How does an antibody grip a surface that mixes greasy side chains with acidic ones? Hydrocarbon favors burial, while a carboxylate resists losing its water unless a partner compensates. This site on the tr-type G domain of chloroplastic translation initiation factor IF-2, from Guillardia theta, presents both.

Target sequence: RRAPIVTILGHVDHGKTTLLDKIRQTQIAQKEAGGITQKIAAYKVNVQYKNENRNIVFLDTPGHEAFSNMRSRGINVTDIVILLVAADDGVKPQTIEAINAIKAAKLPIIVAINKIDKDQANIEKVQQELSKYELIPESWGGQTPMIPISASQGTNIDSLLELILLMADIENY

Starting antibody Fv: VH: QVQLVQSGAEVKKPGASVKVSCKAFGYYFLLYITHWVRQAPGQGLEWVGWIEPFLGLTNYAQKFQGRVTMTRDTSISTAYMELSRLRSDDTAVYYCARGGRRGGALDIWGQGTMVTVSS VL: DIQMTQSPSSVSASVGDRVTIACRASESIGKRLNWYQQRPGKAPQLLIYAASKLQSGVPSRFSGSGSGTDFTLTINSLQPEDFATYYCQQLSRGYMTFGGGTKLEIK

Folding the sequences together gives this model.
Amino acid sequence: RRAPIVTILGHVDHGKTTLLDKIRQTQIAQKEAGGITQKIAAYKVNVQYKNENRNIVFLDTPGHEAFSNMRSRGINVTDIVILLVAADDGVKPQTIEAINAIKAAKLPIIVAINKIDKDQANIEKVQQELSKYELIPESWGGQTPMIPISASQGTNIDSLLELILLMADIENY
Amino acid sequence: QVQLVQSGAEVKKPGASVKVSCKAFGYYFLLYITHWVRQAPGQGLEWVGWIEPFLGLTNYAQKFQGRVTMTRDTSISTAYMELSRLRSDDTAVYYCARGGRRGGALDIWGQGTMVTVSS
Amino acid sequence: DIQMTQSPSSVSASVGDRVTIACRASESIGKRLNWYQQRPGKAPQLLIYAASKLQSGVPSRFSGSGSGTDFTLTINSLQPEDFATYYCQQLSRGYMTFGGGTKLEIK
Repeated sequence: RRAPIVTILGHVDHGKTTLLDKIRQTQIAQKEAGGITQKIAAYKVNVQYKNENRNIVFLDTPGHEAFSNMRSRGINVTDIVILLVAADDGVKPQTIEAINAIKAAKLPIIVAINKIDKDQANIEKVQQELSKYELIPESWGGQTPMIPISASQGTNIDSLLELILLMADIENY
Repeated sequence: QVQLVQSGAEVKKPGASVKVSCKAFGYYFLLYITHWVRQAPGQGLEWVGWIEPFLGLTNYAQKFQGRVTMTRDTSISTAYMELSRLRSDDTAVYYCARGGRRGGALDIWGQGTMVTVSS
Repeated sequence: DIQMTQSPSSVSASVGDRVTIACRASESIGKRLNWYQQRPGKAPQLLIYAASKLQSGVPSRFSGSGSGTDFTLTINSLQPEDFATYYCQQLSRGYMTFGGGTKLEIK
């Protein structure tokens, strides 16, 4: 059982850097070196999961660069994609680009609906926008896991990490 | 084998509460919505609500808002439905069912729990 | 909420007959329509999902069709075990509703 390789994609200012920073602040994390990760910044994060120490590798790349470079090589090594969408802003052009890339690569996806701490946050509106792109939450009968988070406040970050590992256990076999 | 096993029949007086359990076997409980559906004697199926077991998120039919509470214990793969301030018209068989990822299809059902409310 | 209307409410038929049951949604639900069979004293069982797809283990004499607001369940060459009550069901925006049911009785 190997560490799942996770890519975070989303529109600019939807919180990718904040999320990665929060994960590194709250978990034991090490910068990865060697192999494919030498060309893309990556962090191995140690997570306590079901009485085990488990590792997750996060690829830390600029959003647009991730798609340009990852389409031929990076997405081929990615196990799970986190699609980050801000609850106060919704689906934007780079969100749509990410959705198209994920579908083309046929990768497992988790939607993280970020910034739920904001007064203008509207999770249901974001879910309705995402449903137009066939990303339908499981509570609506769809197949897409969607988890509300706040990267800035650390809300549900541990739950996001657990969901990644749960999906890794199912998808990688 | 994949199955849902519910707690046994209950007889309650009006004004009381009832809590029905639904234990999952043979599948990843955390990945599937659990729905509750009831059926009064001689009547059709009526949706009560669902619980998403990973975060414990819930949604209830408006008719039951304020009277129903759905919970779960992930360590034993068990969902619960509690209905309070019972009335005689709450007499029904209460089913739990696993929500499929294909339009909310309920592909696995519990055996049902008869709840009888009488004075 | 989306209302689901089934017709007829009951039907009498003989073994070997072809029976058609209708379900109408109050607004378009695409193909997100499921069908269940409930035998007396038993829990419902899923027959058809996504309007037309047979659940594993369901005999091929059952078929579903439709999209949008109008849906049909068809049972070809009725067998004795098919005398039951049938329900349609949808889930949209987190809210589930069932049709009122169609009771299929032996003539």

Numbering runs sequentially along each chain, and binder residues are marked heavy or light. Plausible as they may seem, all structures and binding effects here are computed, not measured.

## Round 1: heavy R102T

Problem: Pick the word for the heavy R102T variant's predicted binding: stronger or weaker?

Solution: Far weaker than the start, with no reliable bound arrangement. Heavy Arg102, in CDR-H3, only grazes target Gly141, so direct contacts do not explain the loss.

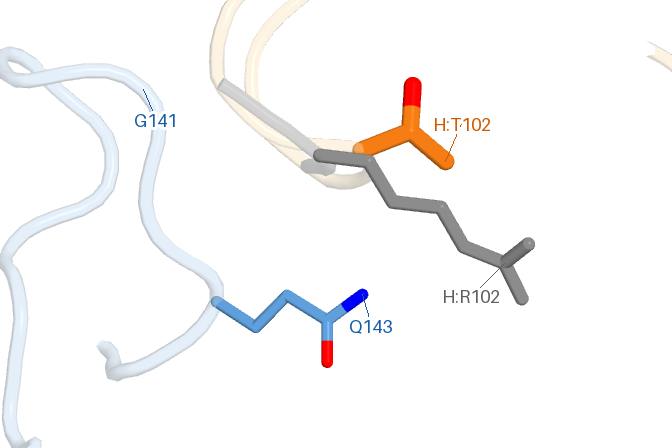
Heavy R102T is shown with the old side chain gray, the new one orange, and target Gly141 and Gln143 blue. Dashes in these pictures mark polar contacts in a single prediction; the description keeps to bonds found in a majority of the models.

## Round 2: heavy L31I/R101E

Problem: What does heavy L31I/R101E do to predicted affinity?

Solution: It reduces it sharply, leaving the complex uncertain. Heavy Leu31, in CDR-H1, rests against target Leu166 and Ile170, while heavy Arg101 forms a salt bridge with target Glu138. Reversing that charge probably creates repulsion, although neither substitution is tested alone.

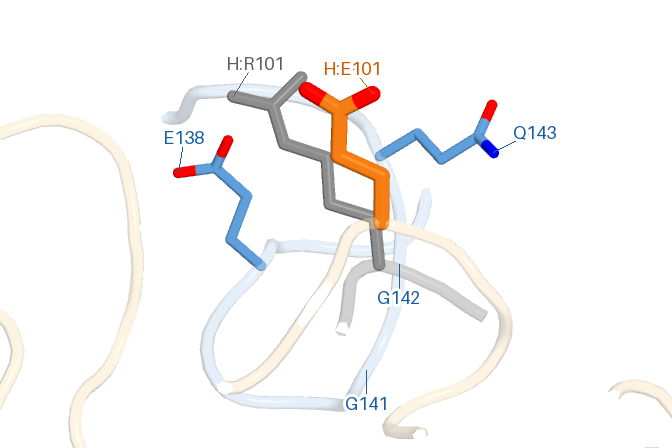
Heavy R101E is shown with target Glu138 and Gln143.

## Round 3: heavy L30K/G103A

Problem: Is the design expected to bind worse after heavy L30K/G103A?

Solution: No, better, and both substitutions carry forward. Heavy position 30 trades packing against target Leu166 for a salt bridge with Glu162 on the same helix. Heavy Ala103 keeps the backbone hydrogen bond to target Gly141. Heavy Phe54 also gains target Leu166, while heavy Leu55 loses target Ile147. The new charge pair plausibly helps, but so might a stiffer CDR-H3.

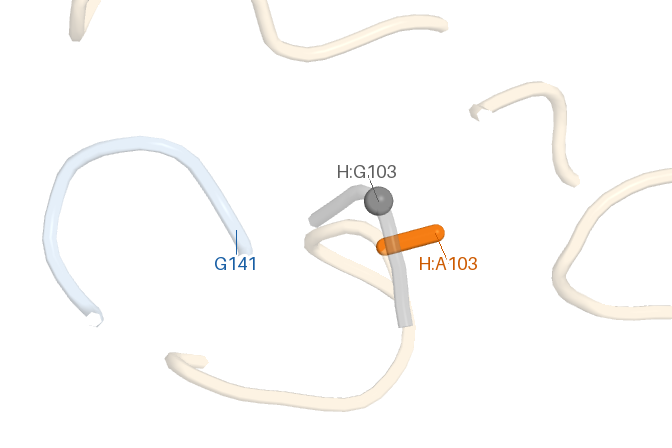
Heavy G103A is shown with target Gly141.

## Round 4: heavy R102V

Problem: Is heavy R102V predicted to strengthen or weaken binding?

Solution: To weaken it greatly against the best design so far. Heavy Arg102 merely brushes target Gly141, yet valine yields no convincing complex. Like threonine, it is uncharged and branches near the backbone, and either feature might matter.

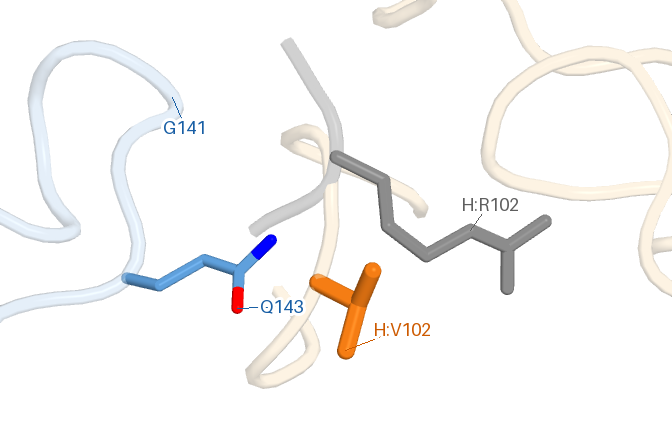
Heavy R102V is shown with target Gly141 and Gln143.

## Round 5: heavy R102K

Problem: How would you rate heavy R102K for predicted binding?

Solution: Neutral, most likely, so arginine stays. Lysine makes the same glancing contact with target Gly141. Taken with threonine and valine, this suggests a preference for a long, positive side chain.

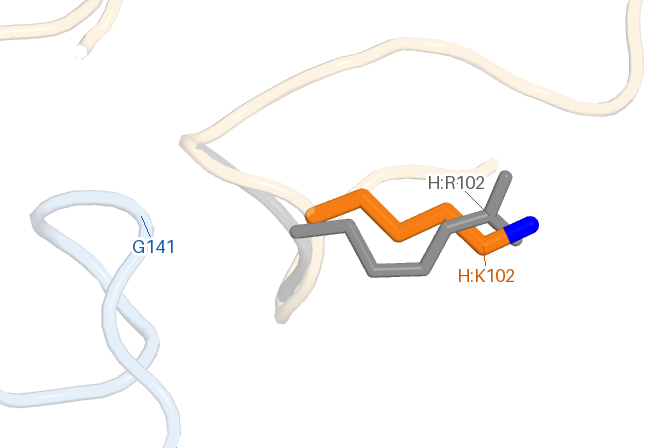
Heavy R102K is shown with target Gly141.

## Round 6: heavy G100D/R101K

Problem: Is modelled binding stronger or weaker with heavy G100D/R101K?

Solution: Neither; it is about equal, and the pair is set aside. Heavy Lys101 preserves the bridge to target Glu138 but loses arginine's packing against it and Gln143. Heavy Asp100 finds no lasting partner where glycine skimmed the target. Keeping the bridge may be what matters.

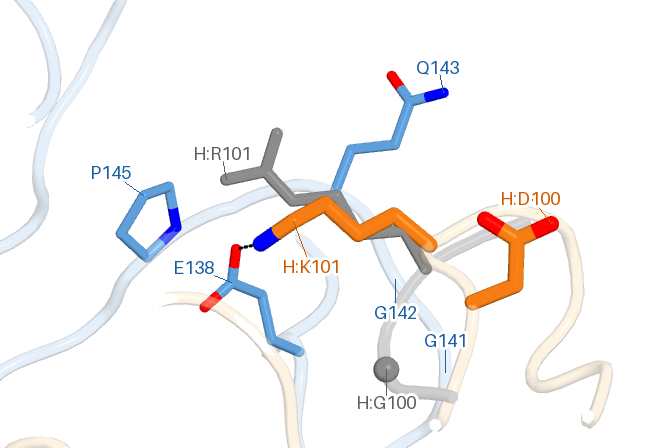
Heavy G100D/R101K is shown with target Glu138, Gly141 and Gln143.

## Round 7: heavy L31V/A103S

Problem: A basic question: what does heavy L31V/A103S do to computed affinity?

Solution: It reduces it. Heavy Val31 still meets target Leu166 and Ile170, and heavy Ser103 retains the backbone bond to target Gly141. The unchanged contacts leave the decline unexplained, though the shorter valine may fit less snugly.

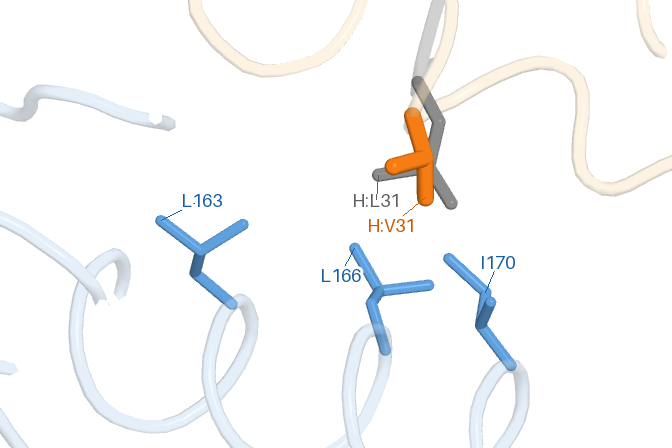
Heavy L31V is shown with target Leu163, Leu166 and Ile170.

## Round 8: heavy K30D, light L91T

Problem: Is predicted binding worse after heavy K30D with light L91T?

Solution: Yes, far worse, and the binder cannot be placed reliably. Aspartate puts a negative charge where heavy Lys30 paired with target Glu162. In CDR-L3, threonine offers less hydrocarbon than light Leu91 laid against target Trp140. Either could be costly.

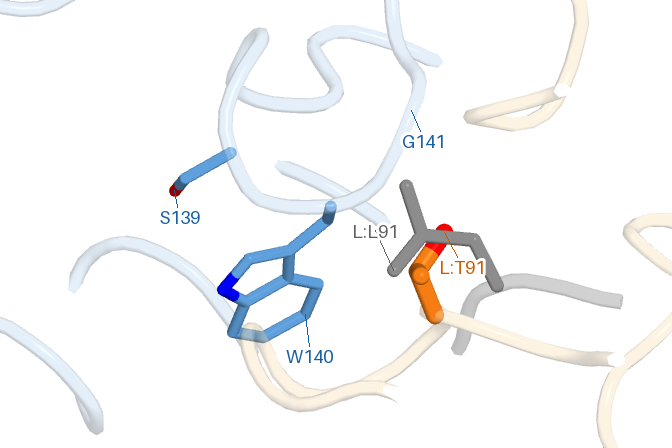
Light L91T is shown with target Ser139, Trp140 and Gly141.

## Round 9: heavy L31V/F54Q

Problem: Should we expect heavy L31V/F54Q to strengthen or weaken binding?

Solution: It is predicted to weaken it severely, with no dependable pose. Heavy Phe54, in CDR-H2, covers target Ser159, Glu162, Leu163 and Leu166. Polar glutamine probably suits those leucines poorly, and shortening heavy Leu31 beside the same helix may add to the cost.

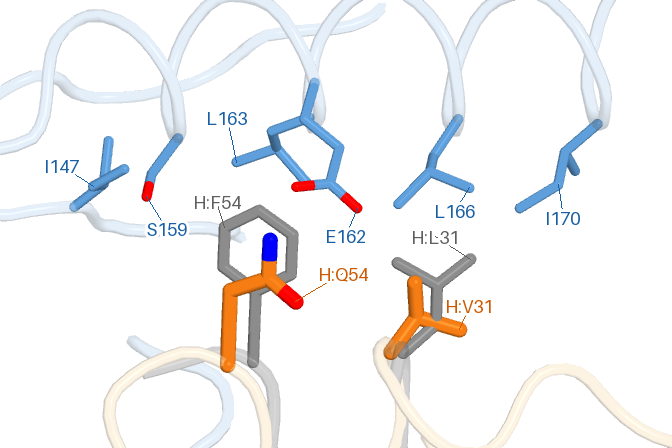
Heavy L31V/F54Q is overlaid on the earlier pose, with target Glu162, Leu163, Leu166 and Ile170.

## Round 10: heavy F54I/L55K/R102K

Problem: How does heavy F54I/L55K/R102K rate for modelled binding?

Solution: Very harmful, most likely; no trustworthy complex emerges. Heavy R102K is neutral alone, so suspicion falls on CDR-H2. Isoleucine reshapes the side chain facing the target helix, and lysine brings charge where heavy Leu55 lay against target Pro148.

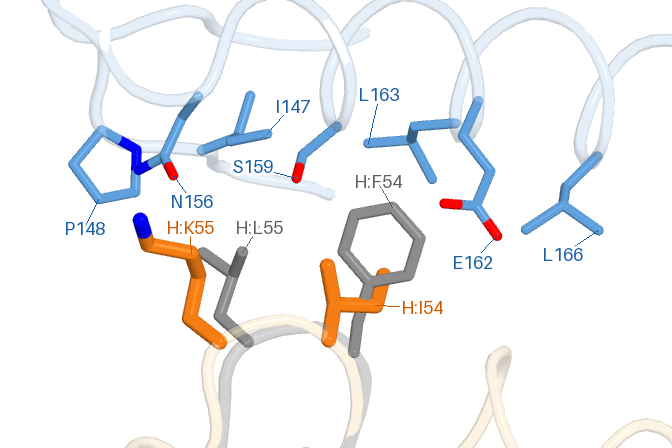
Heavy F54I/L55K is overlaid on the earlier pose, with target Ile147, Pro148 and Leu163.

## Round 11: heavy I33Q/L55P/R101T

Problem: Stronger or weaker: which describes predicted binding after heavy I33Q/L55P/R101T?

Solution: Much weaker, with the binder's placement unresolved. Heavy Ile33 ordinarily sits against target Glu138 and Ser139. Making it polar, constraining CDR-H2 with proline, and removing the heavy Arg101 salt bridge could each contribute.

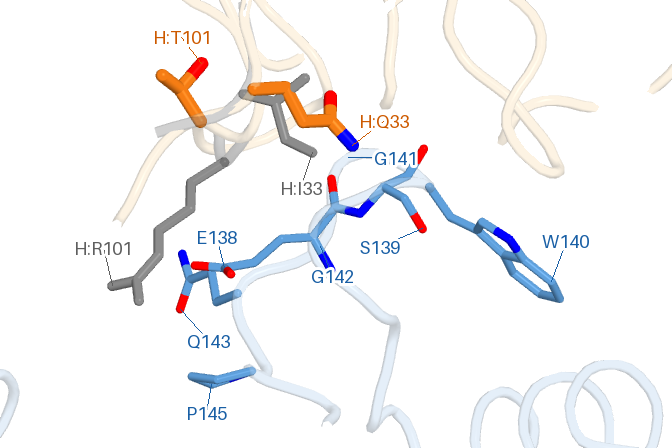
Heavy I33Q/R101T is overlaid on the earlier pose, with target Glu138, Ser139 and Gln143.

## Round 12: heavy F54L

Problem: What happens to predicted affinity with heavy F54L?

Solution: It rises, and leucine carries forward. Heavy Leu54 keeps target Glu162 and Leu163 but releases Ser159 and Leu166. Meanwhile heavy Tyr28, Lys30 and Leu55 gain packing against target Ile170, Glu162 and Ile147, respectively. A smaller hydrophobe may let its neighbors settle in. Shape may count too, since isoleucine fares badly, albeit alongside other substitutions.

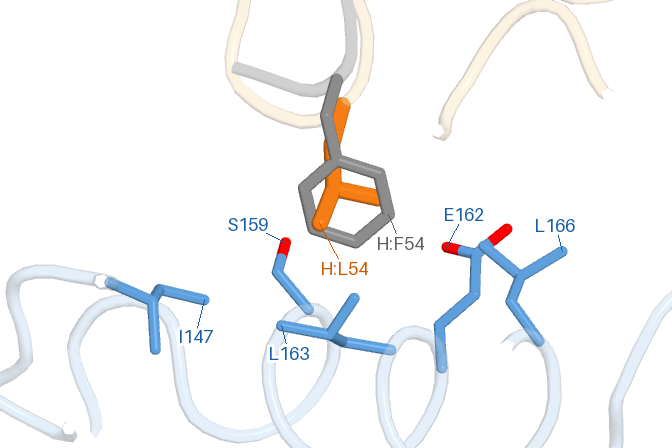
Heavy F54L is shown with target Ser159, Glu162, Leu163 and Leu166.

## Round 13: heavy R101K/A103G, light R93E

Problem: Is heavy R101K/A103G with light R93E expected to bind worse than the best design so far?

Solution: Yes, worse. Heavy Lys101 still bridges to target Glu138, heavy Gly103 still bonds to target Gly141, and light Leu91 even gains that glycine. Light Glu93 stays against target Trp140 but lies near target Glu124. Repulsion is a reasonable suspect, though it is not isolated.

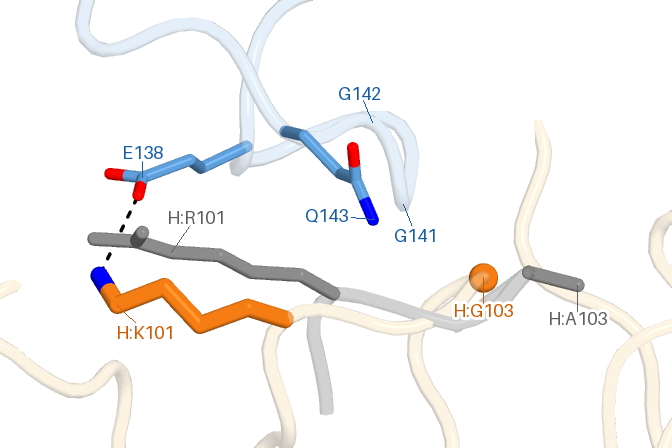
Heavy R101K/A103G is shown with target Glu138, Gly141 and Gln143.

## Round 14: heavy L57D/G99L, light Y95H

Problem: Is heavy L57D/G99L with light Y95H predicted to strengthen or weaken binding?

Solution: To strengthen it, and all three carry forward. None of the old residues holds a steady contact, and among the new ones only heavy Leu99 brushes target Glu138 and Ser139. The pose shifts, however. Heavy Tyr28 leaves target Ile170 for Tyr49 and Glu162, and hydrogen-bonds to the target Lys50 backbone, while heavy Leu31 leaves target Leu166. The benefit seems indirect and cannot be assigned to one substitution.

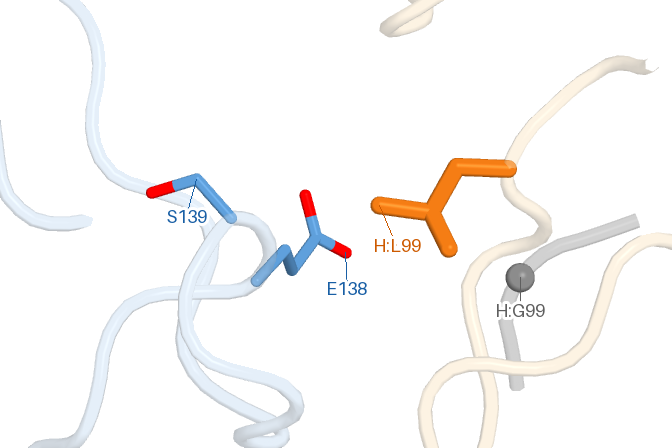
Heavy G99L is shown with target Glu138 and Ser139.

## Round 15: heavy K30Y/Y32M/A103N

Problem: What rating does heavy K30Y/Y32M/A103N earn for computed binding?

Solution: Very harmful, most likely. Heavy Tyr30 replaces salt bridges to target Asp158 and Glu162 with a hydrogen bond and packing at Glu162. Heavy Met32 scarcely reaches target Leu166, which tyrosine covered, and heavy Asn103 only grazes target Gln143. Lost charge pairing and looser packing may both contribute.

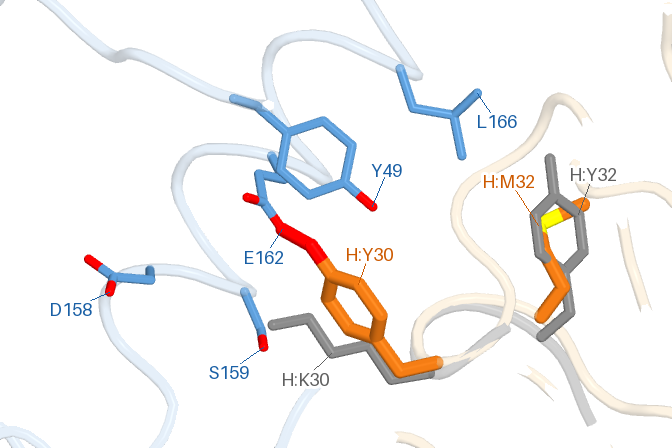
Heavy K30Y/Y32M is shown with target Asp158, Glu162 and Leu166.

## Round 16: heavy L99Y

Problem: Choose a word for the heavy L99Y variant's predicted binding: stronger or weaker?

Solution: Weaker. Heavy Tyr99 and Arg101 both gain packing against target Glu138, but heavy Leu54 loses target Asn156. The bulky ring may disturb the wider fit, so added local contact need not help.

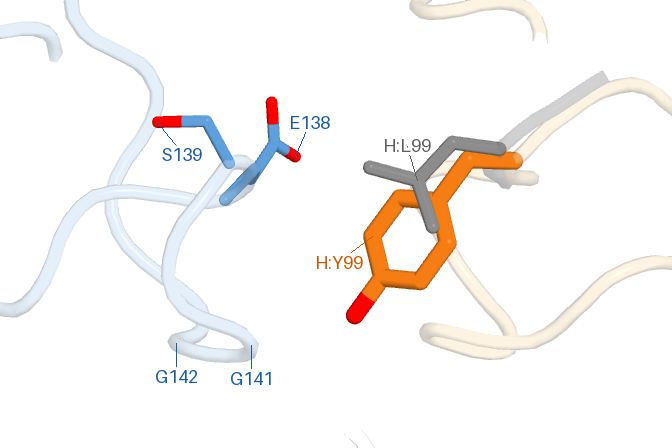
Heavy L99Y is shown with target Glu138 and Ser139.

## What this target wants

The best design overall comes from round 14 and carries heavy L30K/F54L/L57D/G99L/G103A with light Y95H. It is predicted to bind far better than the start, through a confidently modelled interface.

Its sequence: VH: QVQLVQSGAEVKKPGASVKVSCKAFGYYFKLYITHWVRQAPGQGLEWVGWIEPLLGDTNYAQKFQGRVTMTRDTSISTAYMELSRLRSDDTAVYYCARLGRRAGALDIWGQGTMVTVSS VL: DIQMTQSPSSVSASVGDRVTIACRASESIGKRLNWYQQRPGKAPQLLIYAASKLQSGVPSRFSGSGSGTDFTLTINSLQPEDFATYYCQQLSRGHMTFGGGTKLEIK

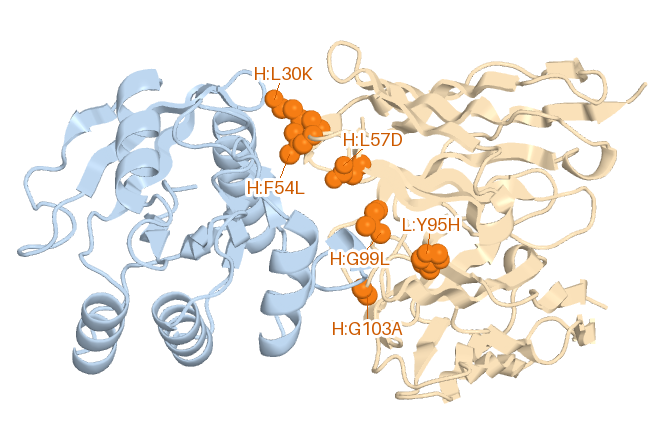
The whole complex is shown with the target pale blue, the binder pale orange, and side chains differing from the start as orange spheres.

The predictions favor positive side chains facing the target's acids: heavy Lys30 at Asp158 and Glu162, and heavy Arg101, or possibly lysine, at Glu138. Heavy position 102 prefers arginine or lysine despite scant contact.

Around these charges, they favor fitted packing. Heavy Tyr28 meets target Tyr49, heavy Leu31 and Tyr32 line the target helix bearing Leu163 and Leu166, and heavy Leu54 and Leu55 cover target Pro148. Heavy Ile33 and Trp50 rest on target Ser139, while light Leu91 and the light Arg93 backbone hold target Trp140.

They disfavor threonine or valine at heavy 102, and prefer leucine to the aromatic rings tried at heavy 54 and 99. Less certainly, because the substitutions come in groups, they argue against acids at heavy 30, heavy 101 or light 93, and against shortening the packing leucines or making them polar.